Mutating a nanobody against the toxin RelE

The target was the addiction module toxin RelE from the PVC group.

Target sequence: MFAKRAEREFDRLARSDRSLGKRLATAIERIAADPDSGELLTGDFKGYRKRRVGDYRIIYRVEHARLIIYIIAVDHRSDVYR

Starting nanobody, numbered sequentially along the chain: QVQLVESGGGLVQPGGSLRLSCAASGFTSSAFSMGWFRQDPGKEREFVAALNLYDGSTAYADSVKGRFTISRDNAKNTLYLQMNNPKPEDTAVYYCARGIALKGLTRPYLYFYWGQGTQVTVSS

Predicted starting complex, target first:
């Protein structure tokens, strides 16, 4: 499942860069196959995970009781000029 | 490894029926959509029908509503397009596709996995 912000960002990226869209979709398929493989976040984001895709990252959490993966964000890692 | 393989294409007479199949392998999530697109030579791919694998919702192009039905068999991991009452303008190469289940299931840029296509010819 996608948070509304993550959905808008994925749609924007996939529309403008089909290759990046495919890499992001492939990463989401891999998260679905192995949800615990992403890097755990700490501090205020404890319980969230990330997976890197080039200059982007997918932030997500897993609700194991319902077997649901929530895609919270698709963010550019730190390049404000892009 | 991710694969989509279409089958069931061929020659059909107007008013007849044909069922296309798409065998999907290497996919593990229901967070995606699958669909059928078609293409005439020299034209861009045209949306035909799509199915949201998570909630079961469907979308159809206006030109095929009431005539074509999309469905799936989860046990066989297979997507179907039942083509009833085909018309000569339905002649095209039909492609199975898999993409992210966002709003707007009809957008080709949201589909990242495509089959090789199967020819459907409706005689006139």
């Amino acid at each position: 499942m996608f948070a509304k912000r993550a959905e808008r960002e994925f749609d924007r990226l996939a529309r403008s860069d089909r290759s990046l869209g495919k890499r992001l979709a492939t990463a989401i398929e891999r998260i679905a196959a192995d949800p615990d493989s992403g890097e755990l976040l700490t501090g205020d984001f404890k319980g969230y995970r990330k997976r890197r895709v080039g200059d982007y990252r997918i932030i997500y959490r897993v609700e194991h009781a319902r077997l649901i993966i929530y895609i919270i964000a698709v963010d550019h890692r730190s390049d404000v000029y892009r | 490894q991710v694969q989509l393989v279409e089958s069931g294409g061929g020659l059909v007479q107007p008013g007849g029926s044909l069922r296309l199949s798409c065998a999907a392998s290497g996919f593990t999530s229901s967070a995606f959509s699958m669909g059928w697109f078609r293409q005439d030579p020299g034209k861009e791919r045209e949306f035909v029908a799509a199915l949201n694998l998570y909630d079961g919702s469907t979308a159809y192009a206006d030109s095929v509503k009431g005539r074509f039905t999309i469905s799936r068999d989860n046990a066989k991991n297979t997507l179907y397009l039942q083509m009833n009452n085909p018309k000569p303008e339905d002649t095209a190469v039909y492609y199975c596709a898999r993409g992210i289940a966002l709003k707007g299931l009809t957008r080709p840029y949201l589909y990242f996995y495509w089959g090789q296509g199967t020819q459907v010819t409706v005689s006139s």

All structures and binding outcomes here were predicted by computation, and none came from an assay.

The first mutant was F27P+Y54F+F112P. In the starting binder, which served as the reference, F27 in CDR1 grazed target E29, Y54 in CDR2 rested on target M1, and F112 in CDR3 covered target F10, A14, G21, K22 and A25. With these mutations, the binder was predicted to bind less tightly. No reliable pose emerged. Proline at 112 removed a broad aromatic face and constrained the backbone, a plausible cost, though the other mutations may have contributed.

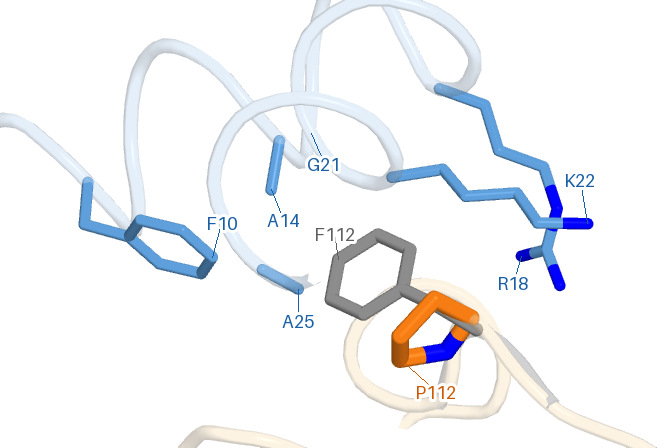
F112P overlaid on the reference pose near target F10, A14, G21, K22 and A25, with the old side chain gray, the new one orange and target residues blue. Here and below, any dashes link polar atoms that lie close in one sampled model; the text counts only contacts that most of the models share.

Y109V+Y111R changed two CDR3 tyrosines. Y109 hydrogen-bonded to target D11 and lay against D11, A14 and R15, while Y111 made a backbone hydrogen bond to target R18. When the pair was introduced, modelled binding weakened. The binder could not be placed with confidence. Valine lacks tyrosine's reach and hydroxyl, and an arginine near target R18 might be repelled, so either mutation could have been responsible.

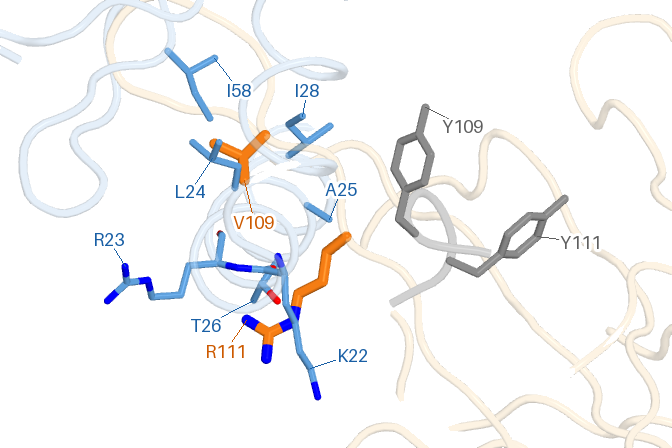
Y109V+Y111R overlaid on the reference pose, with target K22, R23, A25 and T26.

In F32L+Y111T, the binder's CDR1 residue F32, which sat against target I28 and E29, was replaced along with Y111, the backbone partner of target R18. Predicted affinity turned out lower. The pose was uncertain. A backbone hydrogen bond can in principle survive a side-chain swap, but branched threonine might have reshaped the loop, and leucine offered less surface than phenylalanine.

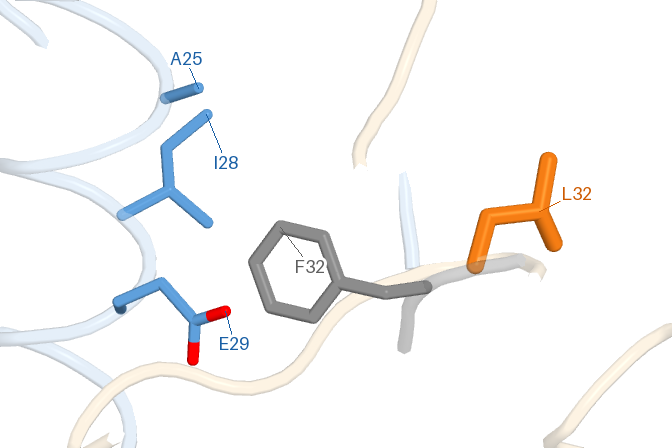
F32L overlaid on the reference pose, with target A25, I28 and E29.

Y54N+L102I+L110S combined a mutation at Y54, beside target M1, with two in CDR3. L102 nestled among target F2, E7, F10 and D11, and L110 also touched F10. The modelled interaction suffered, and no convincing arrangement was found. Changing both leucines probably disturbed the nonpolar cover over target F10, although their effects could not be separated from that of Y54N.

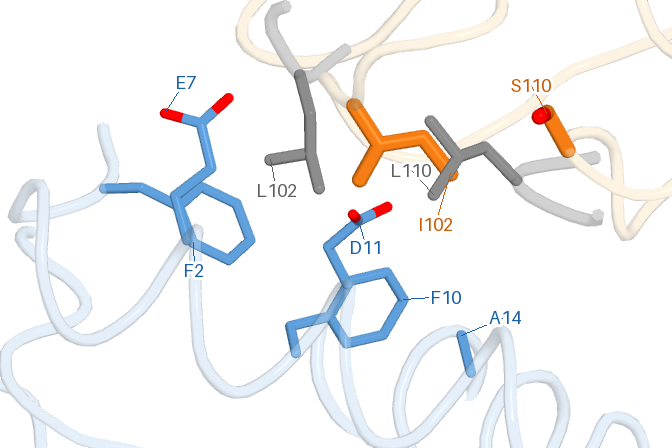
L102I+L110S, with target F2, E7, F10, D11 and A14.

Next came S29H+A31L+Y54F. In CDR1, S29 only brushed target E29 and A32, and A31 had no consistent partner; Y54 lay on target M1. Predicted binding after these mutations improved. The binder's L31 now reached target M1, F2, I28, I69 and I71, and its H29 met target A32 and I69, while F54 had no lasting contact. Elsewhere, binder F32 picked up target A32, I100 picked up target I28, and Y113 picked up target E29. Leucine filling a hydrophobic patch beyond alanine's reach was an attractive explanation, though it was not tested alone. This mutant became the reference.

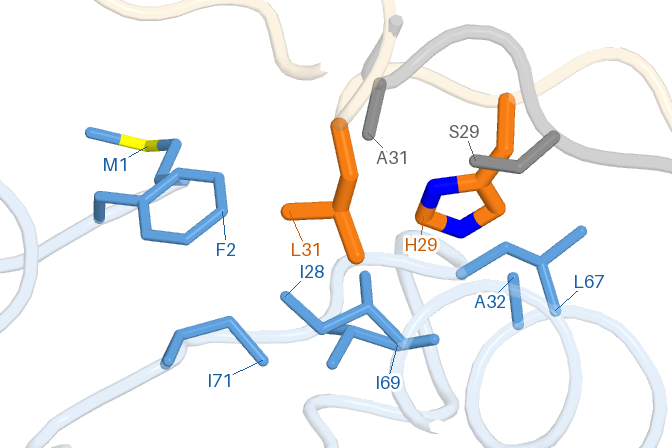
A31L and S29H, with target M1, F2, I28, A32, I69 and I71.

F112K replaced the CDR3 ring that lay across target F10, G21, K22 and A25. With lysine there, the binder was predicted to bind far less tightly. It had no dependable pose. Target glycine and alanine leave a shallow surface suited to a flat ring, and lysine likely covered it poorly while bringing a positive charge near target R18 and K22.

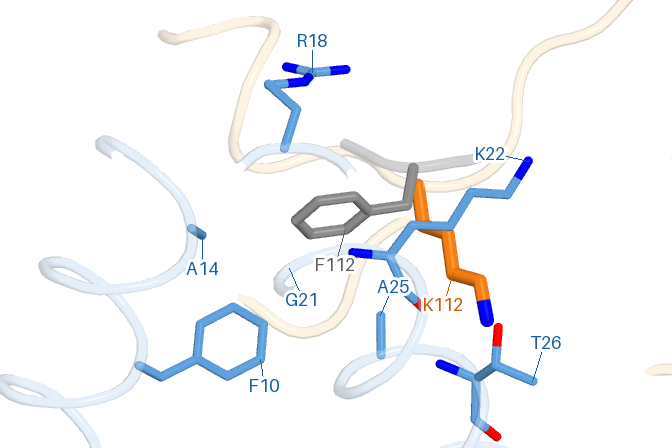
F112K overlaid on the reference pose, with target F10, R18, G21, K22 and A25.

F32L was then made alone, at a binder position that now touched target I28, E29 and A32. Once it was introduced, computed binding weakened sharply, and the placement became unreliable. Leucine is also hydrophobic, so the loss suggested that the size or flat shape of phenylalanine mattered on this stretch of target helix.

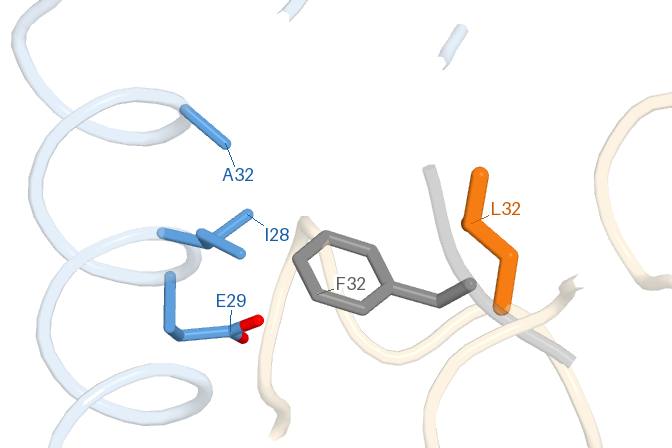
F32L, with target I28, E29 and A32.

L110I swapped the CDR3 leucine resting on target F10 for its isomer. Predicted affinity turned out much lower. No trustworthy complex was obtained. Isoleucine branches closer to the backbone and may have fitted the ring or the loop less well, but the old contact alone did not explain so large a drop.

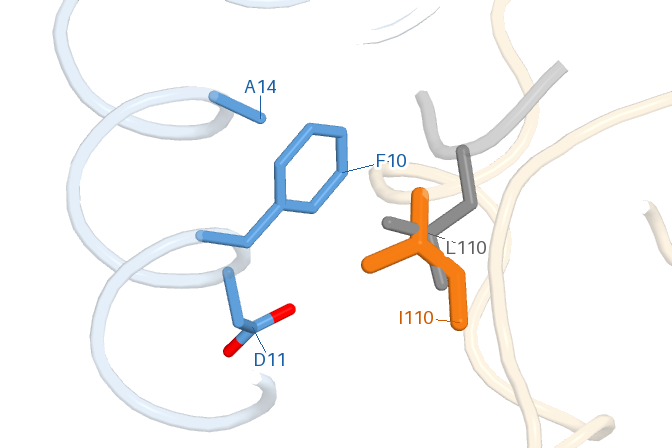
L110I, with target F10, D11 and A14.

L31F enlarged the CDR1 side chain that sat among target M1, F2, I28, I69 and I71. The modelled interaction was essentially unaffected. Phenylalanine kept the same partners. Binder T28 gained contact with target A32 and A33, while binder F32 lost target A32 and Y113 lost target E29. The patch seemed to accept either hydrophobic side chain without rewarding extra bulk, and the reference kept L31.

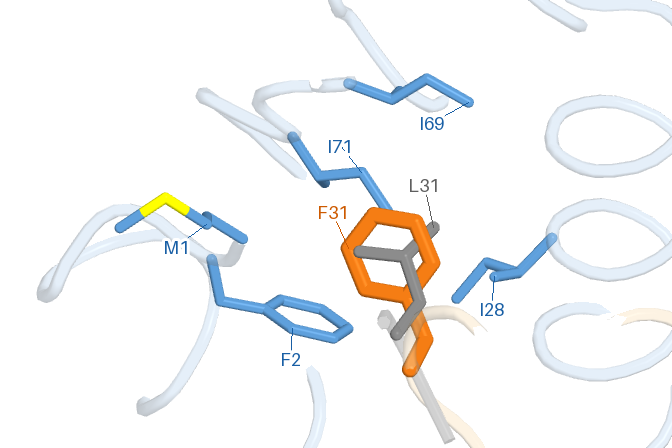
L31F, with target M1, F2, I28, I69 and I71.

F27N+Y113I changed both CDR1 and CDR3. F27 by now had no regular target contact, whereas Y113 hydrogen-bonded to target T26 and leaned on target E29. Binding after this pair was predicted to improve. N27 formed a hydrogen bond to the backbone of target A32, and I113 gave up the bond to T26 and only skimmed E29. Trading an idle ring for an amide able to pair with exposed backbone may have helped, but neither mutation was isolated. Both were carried into the new reference.

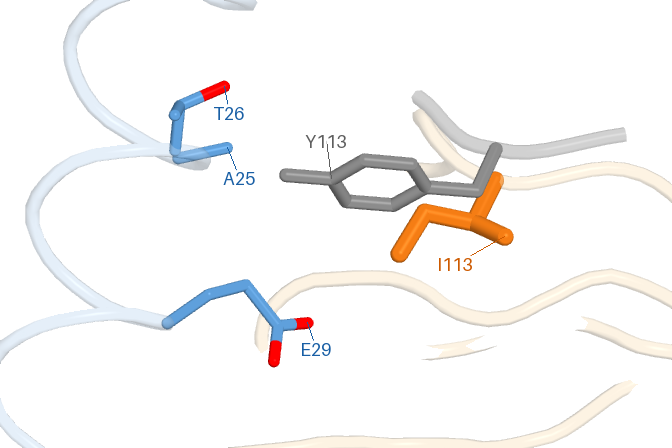
Y113I, with target A25, T26 and E29.

F32R+I100L+Y109Q altered sites spread across the interface. Binder F32 touched target I28, E29 and A32; I100 in CDR3 sat among target F2, F10, A25 and I28; and Y109 engaged target D11, A14 and R15, with a hydrogen bond to D11. With these mutations, the binder appeared far weaker in the prediction. Its position was unresolved. Arginine could in principle pair with target E29 and glutamine with D11, but that possibility seemingly did not offset losing both rings and reshaping residue 100.

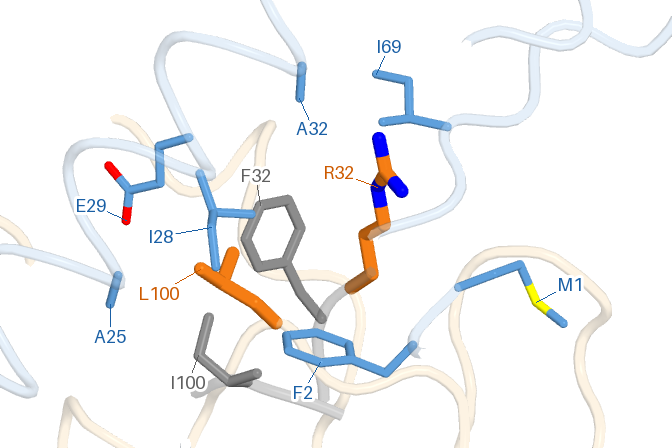
I100L and F32R, with target F2, A25, I28, E29 and A32.

I100F+L102T+L110K changed three aliphatic CDR3 residues that all touched target F10. I100 also met target F2, A25 and I28, and L102 met target F2, E7 and D11. When they were replaced, predicted binding fell steeply, with no credible pose. A bulkier ring, a small polar group and a charge arriving together probably disrupted this nonpolar cluster, with the share of each unknown.

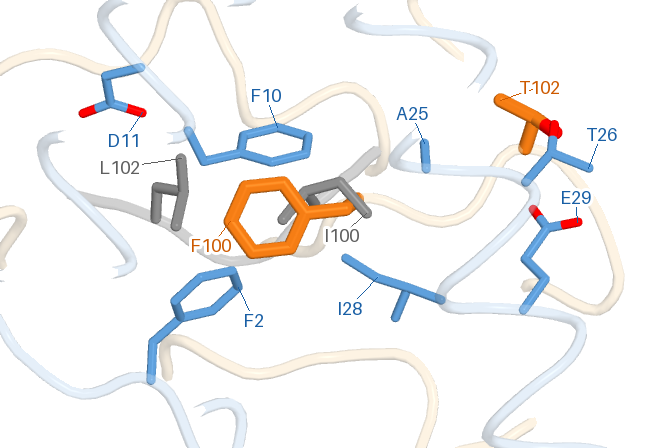
I100F and L102T, with target F2, F10, D11, A25 and I28.

In L31I+F32Y+F112Q, binder L31 had occupied the patch around target M1, F2, I28, I69 and I71, binder F32 had lain on target I28, E29 and A32, and F112 had spanned target F10, G21, K22 and A25. Computed affinity came out much lower. The docking arrangement was doubtful. Losing the ring at 112 fitted the earlier proline and lysine results, although the subtler CDR1 mutations could also have hurt.

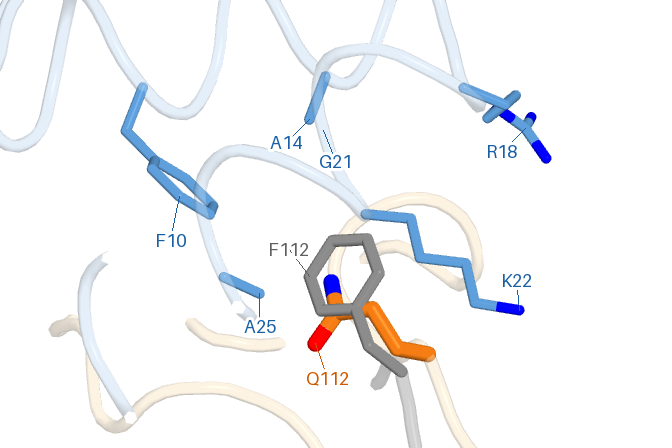
F112Q, with target F10, A14, G21, K22 and A25.

L31V+Y109R+F112Y revisited L31 on the patch around target I69 and I71, Y109 at target D11, A14 and R15, and F112 over target F10, G21, K22 and A25. The predicted interaction suffered badly, and no pose was well supported. Valine may have been too short, arginine may have been repelled by target R15, and tyrosine's hydroxyl may have lacked room. Keeping a ring at 112 was not enough in this combination.

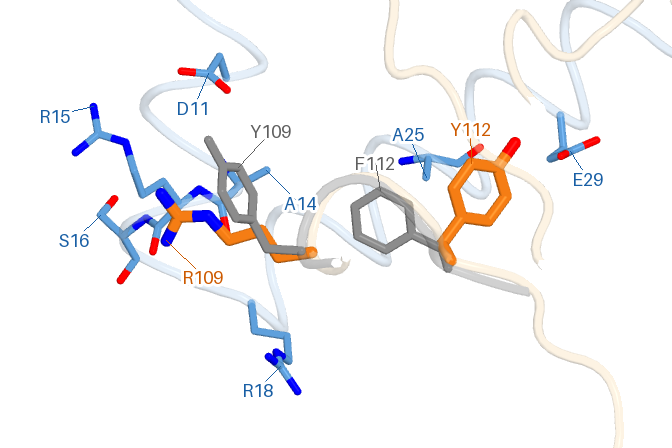
F112Y and Y109R overlaid on the reference pose, with target D11, A14, R15, R18 and A25.

F32W+I100F enlarged two binder residues that shared target I28, with F32 also touching target E29 and A32, and I100 touching target F2, F10 and A25. Modelled binding after these mutations was greatly reduced. The binder found no definite position. Crowding around target I28 was a reasonable guess, since both side chains grew while remaining hydrophobic.

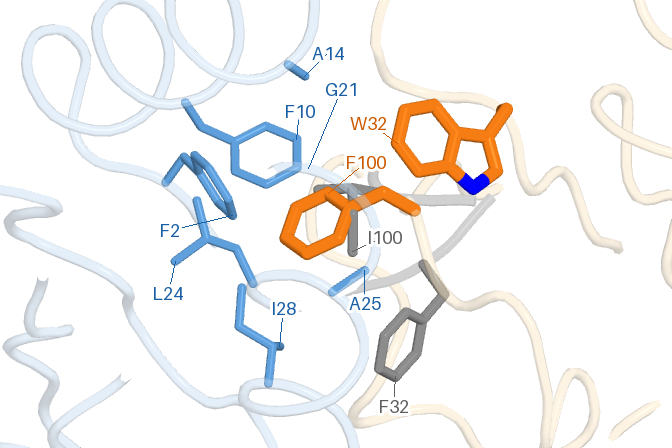
I100F+F32W, with target F2, F10, A25 and I28.

I100H changed only the CDR3 isoleucine lying among target F2, F10, A25 and I28. With histidine, the binder was expected to bind far less tightly. The model gave no secure placement. A polar ring was probably a poor match for these nonpolar neighbours. Given that the mutants carrying leucine or phenylalanine here also lost ground, albeit alongside other mutations, isoleucine's shape may have mattered too.

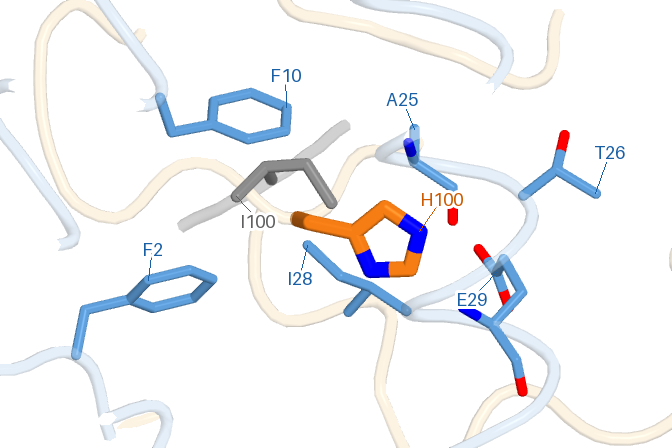
I100H overlaid on the reference pose, with target F2, F10, A25 and I28.

F32L was made again, now in the reference carrying N27 and I113, where binder F32 still touched target I28, E29 and A32. On its introduction, predicted binding weakened greatly. The pose was once more indeterminate. The apparent preference for phenylalanine over leucine thus held in this background too.

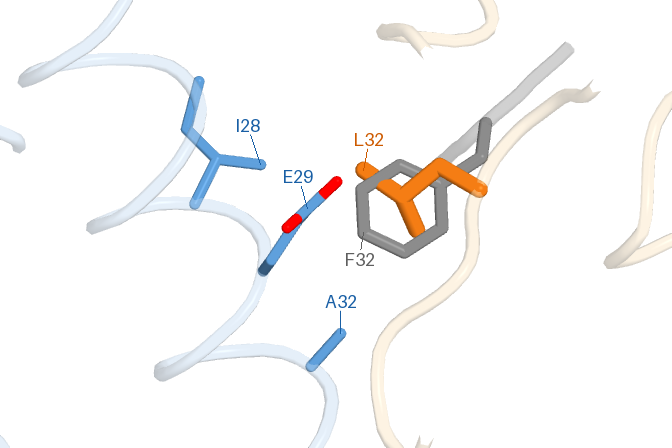
F32L, with target I28, E29 and A32.

H29S restored the binder's original serine in CDR1, removing a histidine that lay against target A32 and I69. Predicted affinity turned out higher. S29 made no persistent target contact, so the contacts did not explain the gain; perhaps the smaller residue let the loop settle more easily. The result suggested that histidine had not driven the earlier gain from S29H+A31L+Y54F. This mutant became the reference.

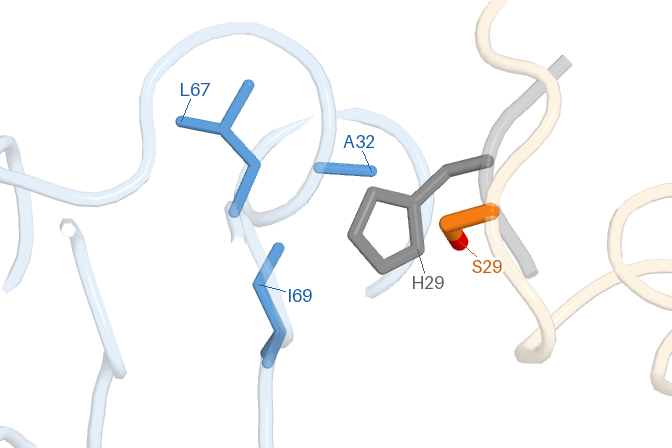
H29S, with target A32, L67 and I69.

L102F put a ring in place of the CDR3 leucine that now touched target F2, E7 and F10. The computed interaction suffered heavily, and the complex could not be modelled with confidence. The space beside the target's two phenylalanines may have been shaped closely to leucine, consistent with the losses in mutants carrying isoleucine or threonine here.

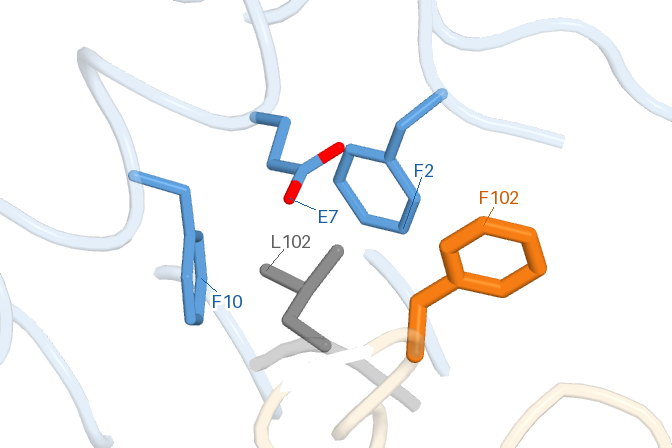
L102F overlaid on the reference pose, with target F2, E7 and F10.

The best design overall was the reference left by H29S, which differed from the start by F27N+A31L+Y54F+Y113I. It was predicted to bind far better than the starting nanobody, with moderate confidence in the modelled interface.

Final sequence: QVQLVESGGGLVQPGGSLRLSCAASGNTSSLFSMGWFRQDPGKEREFVAALNLFDGSTAYADSVKGRFTISRDNAKNTLYLQMNNPKPEDTAVYYCARGIALKGLTRPYLYFIWGQGTQVTVSS

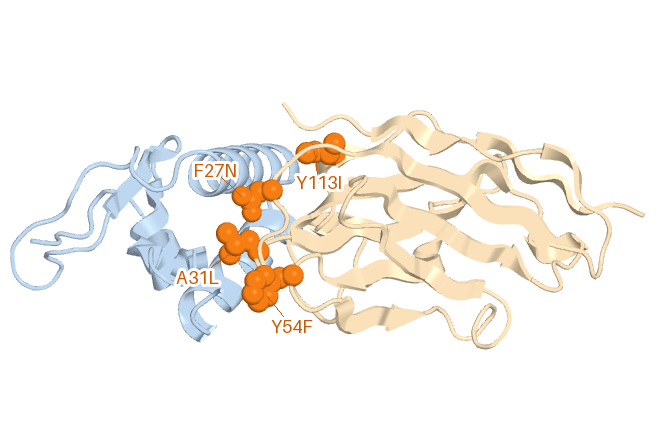
The whole final complex, with the target pale blue, the binder pale orange and side chains that differ from the start as orange spheres.

Taken together, the predictions favored closely fitted nonpolar side chains on the target's helical face and the patch beside it. In CDR1, that meant leucine or phenylalanine at binder position 31, against target M1, F2, I28, I69 and I71, and phenylalanine at 32, against target I28, E29 and A32. In CDR3, it meant I100, L102 and L110 around target F10, with F112 extending over target G21, K22 and A25.

Polar contacts bordered this core in the best model: binder N27 bonded to the backbone of target A32, Y109 hydrogen-bonded to target D11, and both Y109 and Y111 made backbone hydrogen bonds to target R18. Binder R98, never mutated, formed a salt bridge with target E29. Serine was favored over histidine at binder position 29, and the best design did without the original contacts of Y54 and Y113. The predictions argued against charged or polar replacements in the core, such as F112K and I100H, against extra bulk at 102, and against assuming that a conservative swap such as F32L or L110I would be harmless.